# Reshaping a nanobody against a Helicobacter HP0495 family protein

The surface this nanobody covers on its target, an HP0495 family protein from Helicobacter, is mostly beta strand, with charged side chains beside a hydrophobic patch and loops on the flanks. All structures and binding effects here are computed, not measured.

Target: MRHIEGKPNIIYPCKWEFRIIGESQERLTTIIQELVQKPYNLIIKNHSSKGRFISMHLDVEVIDETERNSIYSALSSHPEVKMVL

Starting nanobody: QVQLQESGGGLVQAGGSLKLSCTASGLNLKNYEVGWFRQIARKKREFVASIIIAFDIINYLDSVKGRFIISRDDAKNTLYLQMNSLKPEDTAVYYCAASSHGGPGEDFEDADYWGQGTQVTVSS

Structure prediction before any mutation:
Amino acid sequence: MRHIEGKPNIIYPCKWEFRIIGESQERLTTIIQELVQKPYNLIIKNHSSKGRFISMHLDVEVIDETERNSIYSALSSHPEVKMVL
Amino acid sequence: QVQLQESGGGLVQAGGSLKLSCTASGLNLKNYEVGWFRQIARKKREFVASIIIAFDIINYLDSVKGRFIISRDDAKNTLYLQMNSLKPEDTAVYYCAASSHGGPGEDFEDADYWGQGTQVTVSS
């Protein structure tokens, strides 16, 4: 489980923004649709300077730390997801 | 313990340039999204620029694109902001910030770590 440093207490439920890095907007969108089985908002942010990488922001309501960590783990474990922040 | 320390602020004429630095201790910036925010008294902090260092993903506020350049020196664990063609509207306290996670806020306003700020004053 991921420990979030510098934060005192997170009050749940809350909207949580995950920052997801991969190489393909289409693939990241598909992966997120498969892994997140509740309403969310997805925003395309930017590409790396050479265009290889893309950052997307996923906003989703999480009811507790367990759900937040479960979504984090599912996304970060996917081989086409390069990083989740 | 983690610290971010900004430097390089000062007084400059409109049209001039300044280069800000942010040196980190207690963390490796390449594991973070890092960036610059600015604040004019009694107003909300405004995003200026950021980089996800491991992937070289850079974002700029529209009004500074083409004038400001974010960069870093990984060996010195230091983030830079080269500010060119400065305008009086760029007058603010500039803050360095680093974030390792998402959060309940939009963008990275709720970053893990913040510097103390450095004043930039642009005169006419």
């Amino acid at each position: 489980m991921r420990h979030i440093e510098g934060k005192p207490n997170i009050i749940y439920p809350c909207k949580w923004e995950f920052r997801i890095i991969g190489e393909s907007q289409e693939r990241l969108t598909t992966i997120i649709q498969e892994l997140v089985q509740k309403p969310y908002n997805l925003i395309i942010k930017n590409h790396s300077s050479k265009g290889r990488f893309i950052s997307m922001h996923l906003d989703v309501e999480v009811i507790d730390e367990t759900e937040r960590n479960s979504i984090y783990s599912a996304l970060s474990s996917h081989p086409e997801v390069k990083m989740v922040l | 313990q983690v610290q971010l320390q900004e430097s390089g602020g000062g007084l400059v004429q409109a049209g001039g340039s300044l280069k800000l630095s942010c040196t980190a201790s207690g963390l490796n910036l390449k594991n973070y999204e890092v960036g610059w925010f600015r604040q004019i008294a009694r107003k909300k902090r405004e995003f200026v620029a950021s980089i996800i260092i491991a992937f070289d993903i850079i974002n700029y506020l529209d009004s500074v694109k083409g004038r400001f350049i974010i960069s870093r020196d990984d060996a010195k664990n230091t983030l830079y902001l080269q500010m060119n063609s400065l305008k009086p509207e760029d007058t603010a306290v500039y803050y360095c910030a680093a974030s390792s996670h998402g959060g309940p806020g939009e963008d990275f306003e709720d970053a893990d770590y913040w510097g103390q700020g450095t004043q930039v004053t642009v005169s006419s």

Numbering runs sequentially along each chain, without an antibody scheme. At the outset, the binder's CDR2 covers the target's Ile21 and Phe53, Glu33 in CDR1 pairs with the target's Arg19, and CDR3 reaches from Lys7 to Glu17. Each step makes paired swaps in the baseline, the best binder so far, so neither swap can be judged alone.

## Glu106→Gly/Asp110→Tyr

Judged against the starting design, this pair confers improved predicted binding and becomes the baseline. Tyr110 trades a salt bridge with the target's Lys7 for packing on Pro8 and Ile10, nonpolar partners that suit a ring. Glu106 only grazed the target's Glu17, whereas Gly106 hydrogen-bonds through its backbone to Arg19. The pose shifts, and the binder's Pro104 and Gly105 gain the target's Cys14 and Lys15.

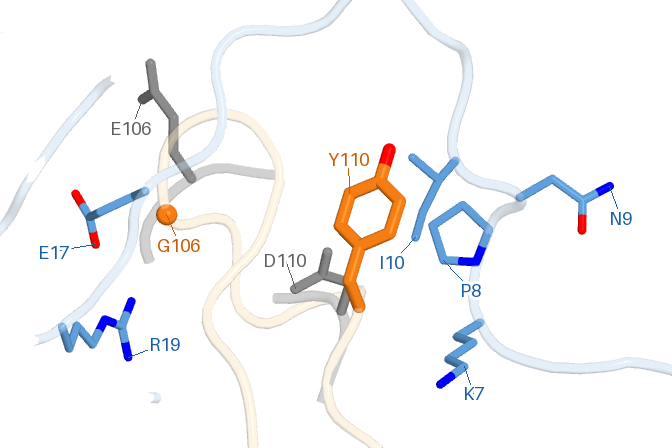
Asp110→Tyr/Glu106→Gly near the target's Lys7 to Ile10, Glu17 and Arg19, with the old binder overlaid on the new pose, old side chains gray, new ones orange and target residues blue. These views use one predicted model apiece and draw its polar contacts as dashes; the discussion ignores those that don't recur across predictions.

## Gly106→Ala/Ala111→Pro

These CDR3 swaps make for a much worse binder in the model. Ala106 loses the backbone bond to the target's Arg19, while position 111 still just brushes Lys7. The pose moves and Tyr110 leaves its patch, suggesting that the loop tolerates stiffening poorly here.

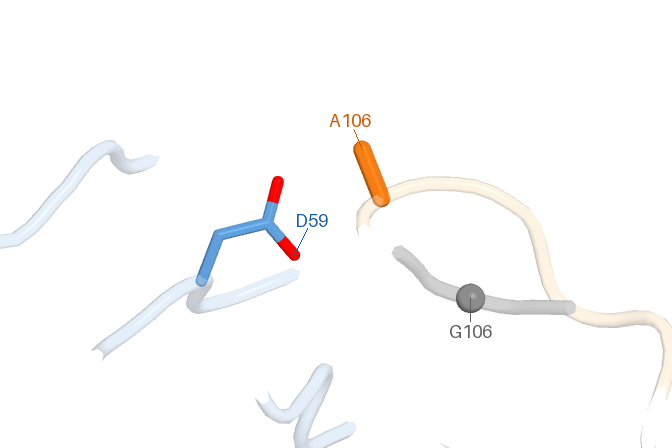
Gly106→Ala near the target's Asp59, with the old binder overlaid on the new pose.

## Asp56→Thr/Phe108→Glu

This combination is a predicted setback. Asp56 in CDR2 hydrogen-bonds to the target's Ser49, both backbone to backbone and through a side chain, but Thr56 hardly reaches it. Glu108 gives up the ring's packing on Arg19 and, despite its complementary charge, finds no lasting partner.

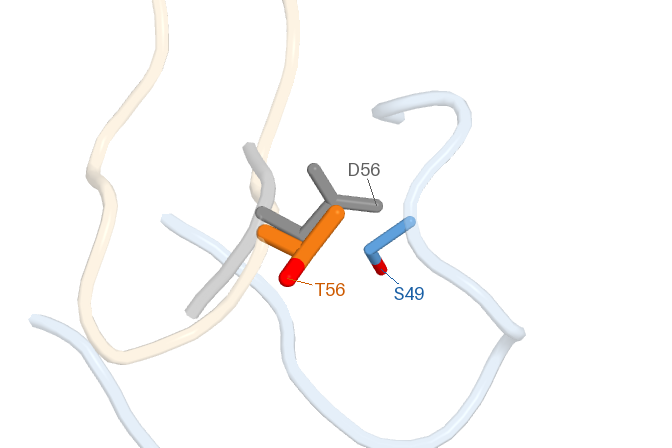
Asp56→Thr beside the target's Ser49.

## Ser100→Asp/Ala111→Ser

In this variant, computed recognition of the target is poorer. Before and after, binder position 100 skims the target's Val84 and Leu85, and position 111 skims Lys7. The contacts do not explain the decline.

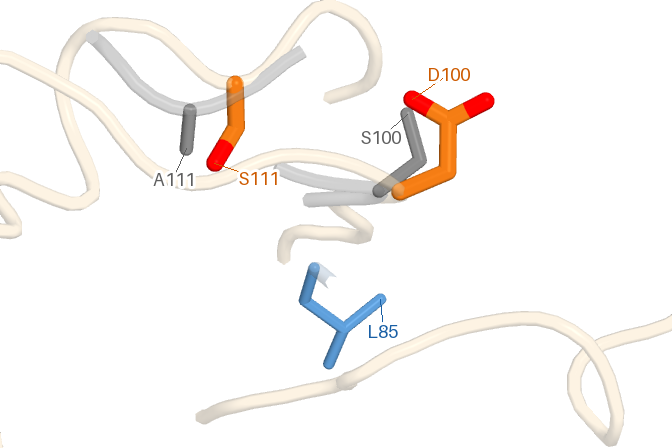
Ser100→Asp/Ala111→Ser, with the target's Leu85.

## Asn59→Thr/Tyr110→Gly

Compared with the baseline, these swaps confer diminished predicted binding. Thr59 preserves the hydrogen bond to the target's Asn46, but Gly110 has no side chain to lay on Pro8 and Ile10. The missing ring is the likelier cause.

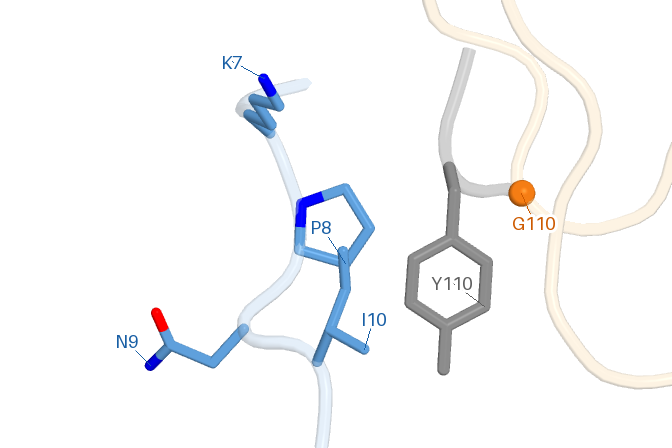
Tyr110→Gly opposite the target's Lys7 to Ile10.

## Glu33→Asp/Tyr110→Asp

The pair makes for a far worse predicted binder, and the model cannot place it reliably. Shortening Glu33 may strain its salt bridge to the target's Arg19, while Asp110 removes the ring from Pro8 and Ile10. The starting design docks with Asp110, so that swap seems an incomplete explanation.

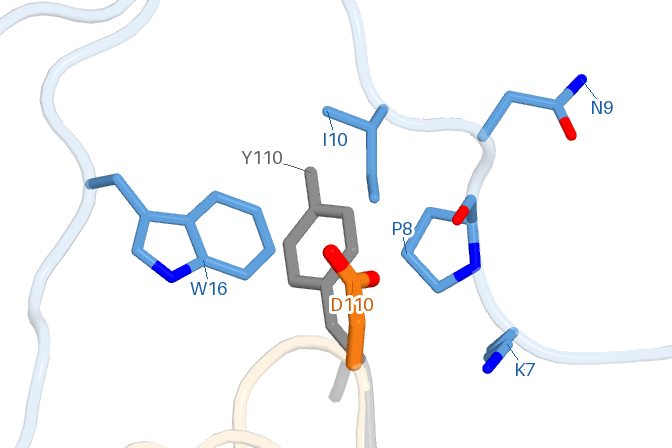
Tyr110→Asp overlaid on the earlier pose, near the target's Lys7 to Ile10 and Trp16.

## Ile58→Asn/Tyr110→Glu

This is likely a setback. Binder position 58 stays at the fringe of the target's Asn46. Glu110 turns to Lys7, packing against it and forming a backbone hydrogen bond, which apparently does not repay the loss of Pro8 and Ile10.

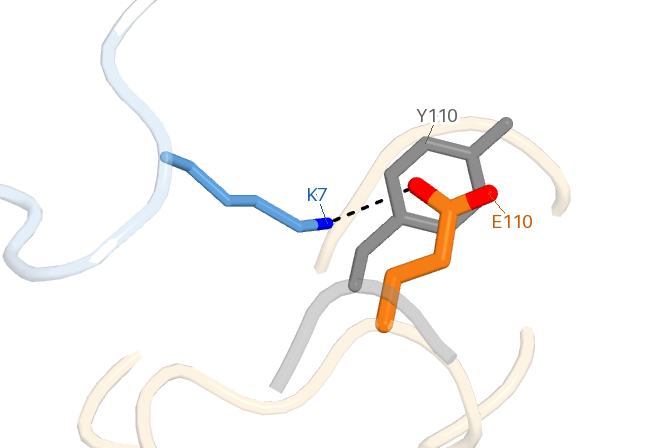
Tyr110→Glu at the target's Lys7, with the old binder overlaid on the new pose.

## Phe108→Met/Tyr110→Asn

Modelled recognition is poorer with these swaps. Both aromatic rings go, leaving Met108 scarcely in touch with the target's Arg19 and Asn110 just brushing Lys7. The binder's Pro104 and Gly105 also release Cys14 and Lys15, hinting at a wider loosening of CDR3.

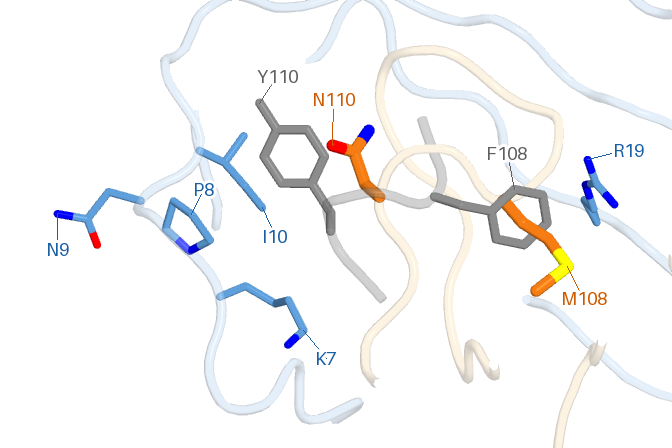
Tyr110→Asn/Phe108→Met near the target's Lys7 to Ile10 and Arg19.

## Phe55→Tyr/Ile57→Tyr

Against the baseline, these CDR2 swaps confer weaker predicted binding. Tyr55 keeps its packing on the target's Ile21, Phe53, Lys82 and Met83 and adds a hydrogen bond to the Lys82 backbone. Tyr57 bonds to the Asn46 backbone but leaves Ile21. Burying hydroxyls means stripping away water, which may cost more than the new bonds return.

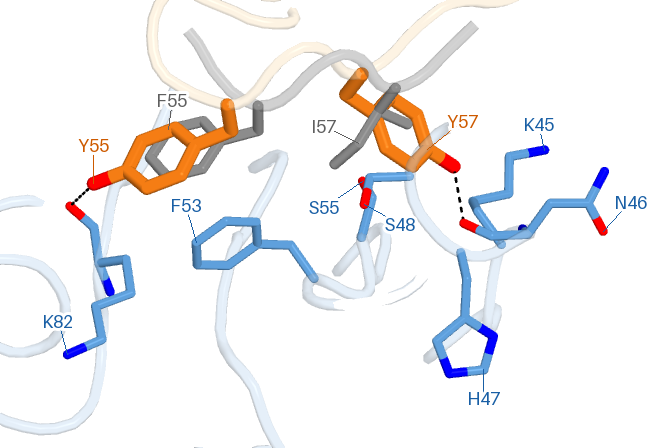
Ile57→Tyr/Phe55→Tyr among the target's Lys45 to Ser48, Phe53, Ser55 and Lys82.

## Ile57→Gln/Gly105→Glu

The model makes this a worse binder. Gln57 hydrogen-bonds to the target's Ser55 and the Phe53 backbone but stops packing on Ile21 and Ser48. Glu105 retains the backbone bond to Lys15. As with tyrosine, polar bonds at 57 seem a poor substitute for hydrophobic contact.

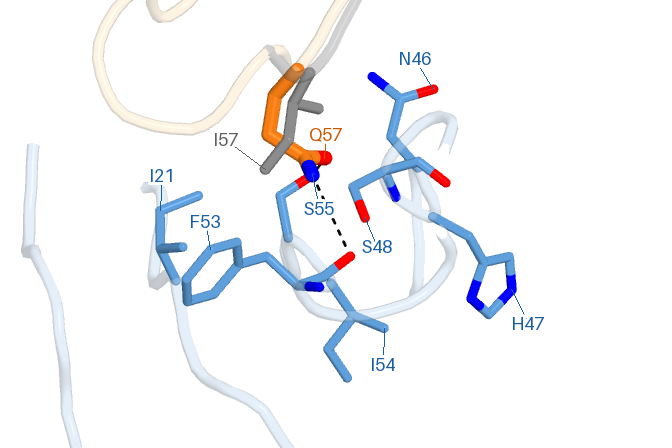
Ile57→Gln among the target's Ile21, Asn46 to Ser48 and Phe53 to Ser55.

## Asn59→Asp/Gly103→Pro

These swaps are predicted to be a major setback. Asp59 rests on the target's Asn46 without the former hydrogen bond. Gly103 pairs backbone to backbone with the target's Glu17, and proline, lacking an amide hydrogen, does not sustain that pairing. The binder's Pro104 also loses Cys14, and Tyr110 loses Ile10.

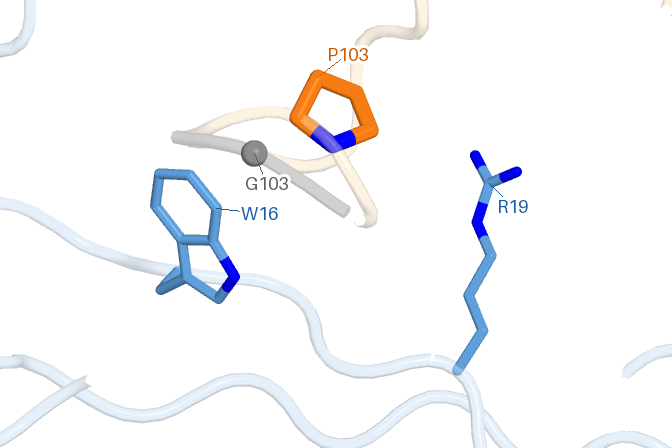
Gly103→Pro near the target's Trp16 and Arg19.

## Gly105→Pro/Gly106→Phe

Recognition is expected to be poorer here. Pro105 packs on the target's Lys15, Trp16, Glu17 and Asp59 but forfeits the backbone bond to Lys15. Phe106 loses the bond to Arg19 and settles on nothing. This turn appears to value backbone bonding over added bulk.

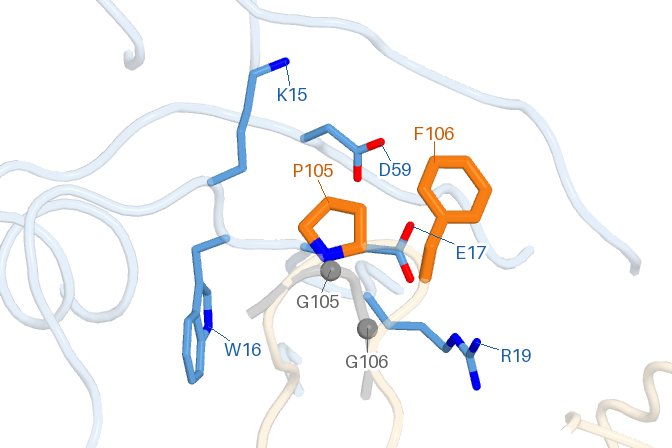
Gly105→Pro/Gly106→Phe near the target's Lys15 to Glu17, Arg19 and Asp59.

## Pro104→Ile/Asp112→Leu

Relative to the baseline, this pair confers sharply diminished predicted binding. Pro104 sits on the target's Cys14 and Trp16, whereas Ile104 makes no stable contact. Position 112 goes from grazing Lys7 to packing on Pro8, but the pose shifts and Tyr110 loses Pro8. Proline may supply shape as well as hydrophobic surface.

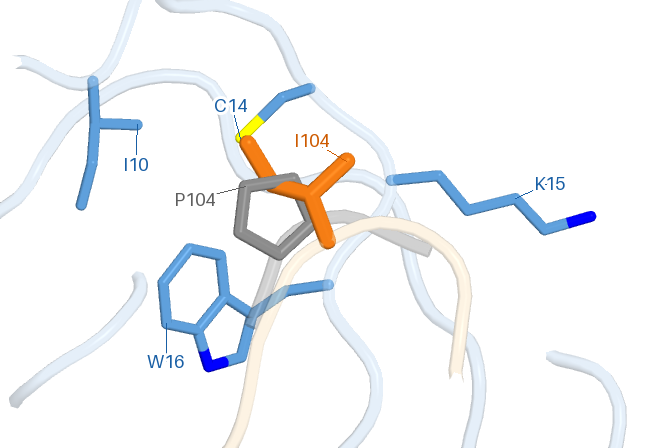
Pro104→Ile near the target's Ile10 and Cys14 to Trp16.

## Phe55→Leu/Gly103→Ile

Together these make for a much worse computed binder, with no dependable placement. Leucine may underfill the patch formed by the target's Ile21, Phe53, Lys82 and Met83, and beta-branched isoleucine may hinder the backbone pairing with Glu17.

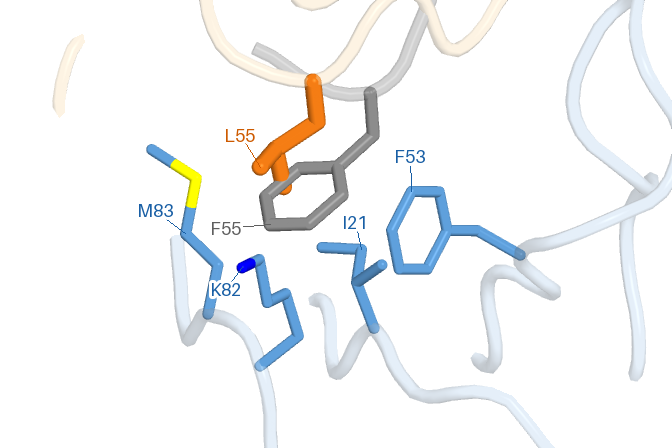
Phe55→Leu by the target's Ile21, Phe53, Lys82 and Met83.

## Phe55→Ile/Gly106→Leu

This is likely a severe setback, again without a trustworthy pose. The ring leaves the same hydrophobic patch, and a bulky residue replaces the glycine that bonds to the target's Arg19. Either could be responsible.

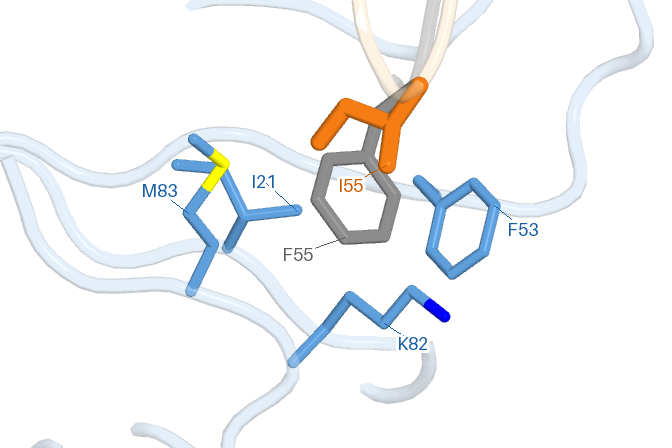
Phe55→Ile by the target's Ile21, Phe53, Lys82 and Met83.

## Ser99→Asp/Phe108→Trp

Predicted recognition is better in this variant, the new baseline. Ser99 only skimmed the target's Leu85, while Asp99 forms a salt bridge with Arg19, plausibly the main gain. Trp108 has less contact with Arg19 than phenylalanine did, so packing there seems dispensable. The binder's His101 gains a backbone bond to Trp16, and Ile57 regains Phe53.

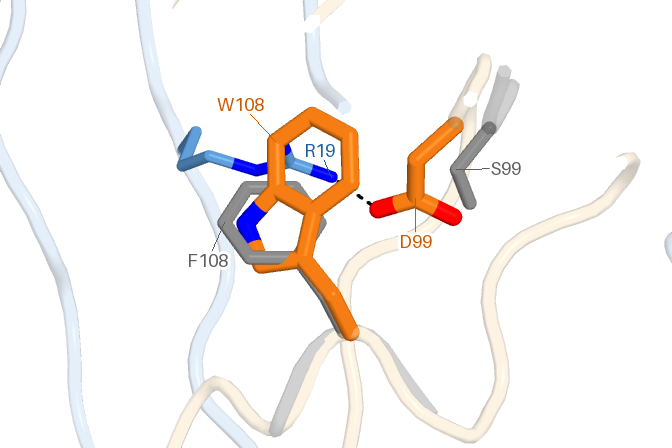
Ser99→Asp/Phe108→Trp around the target's Arg19.

## Gly103→Ser/Glu109→Asp

Judged against that baseline, these swaps confer improved predicted binding and are carried forward. Ser103 keeps the backbone pairing with the target's Glu17, and Asp109 packs on Pro8 as glutamate did. The contacts leave the gain unexplained, though serine might steady the loop without crowding it.

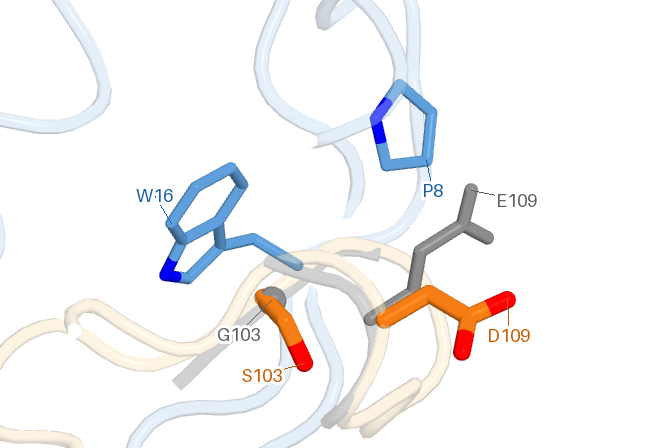
Gly103→Ser/Glu109→Asp, with the target's Pro8 and Trp16.

## Ser103→Arg/Asp112→Gly

This pair makes for a worse binder in the model. Arg103 keeps the backbone pairing and adds a salt bridge to the target's Glu17, but brings positive charge near Arg19, which may offset it. Gly112 gains a backbone bond to Lys7, while the binder's Ile57 and Ile58 lose their hold on Asn46.

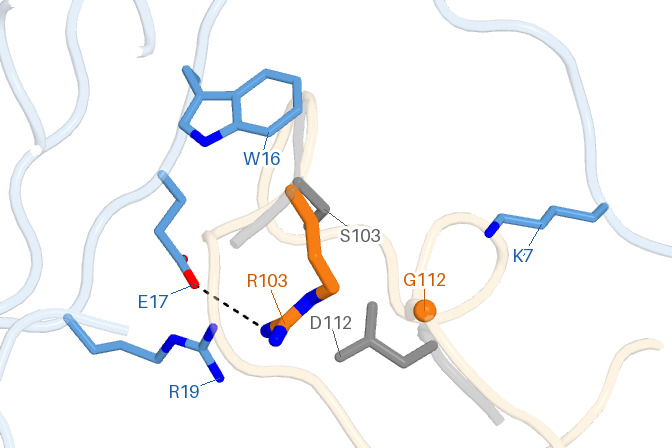
Ser103→Arg/Asp112→Gly near the target's Lys7, Trp16, Glu17 and Arg19.

## What this target wants

The best design carries Ser99→Asp/Gly103→Ser/Glu106→Gly/Phe108→Trp/Glu109→Asp/Asp110→Tyr. It is predicted to bind far better than the start, with a confidently modelled interface.

Final nanobody: QVQLQESGGGLVQAGGSLKLSCTASGLNLKNYEVGWFRQIARKKREFVASIIIAFDIINYLDSVKGRFIISRDDAKNTLYLQMNSLKPEDTAVYYCAADSHGSPGGDWDYADYWGQGTQVTVSS

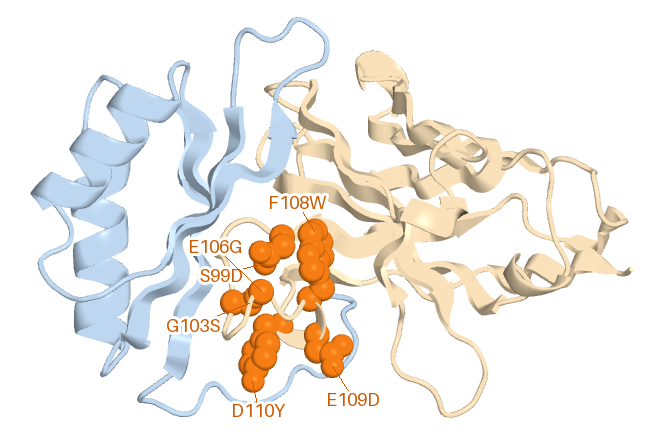
The final complex, with the target pale blue, the binder pale orange and side chains that differ from the start as orange spheres.

The predictions favor hydrophobic anchors on the binder: Phe55 and Ile57 over the target's Ile21 and Phe53, Pro104 on Cys14 and Trp16, and Tyr110 on Pro8 and Ile10. They favor acidic Glu33 and Asp99 facing the target's Arg19, with Asp56 and Asn59 hydrogen-bonding to Ser49 and Asn46. Along the target's Lys15 to Glu17 strand, they prefer small residues that permit backbone pairing: serine at binder position 103 and glycine at 105 and 106.

With the caution that every swap had a partner, the predictions argue against proline or bulk at those three positions, positive charge near the target's Arg19, and trading hydrophobic anchors for extra hydrogen bonds.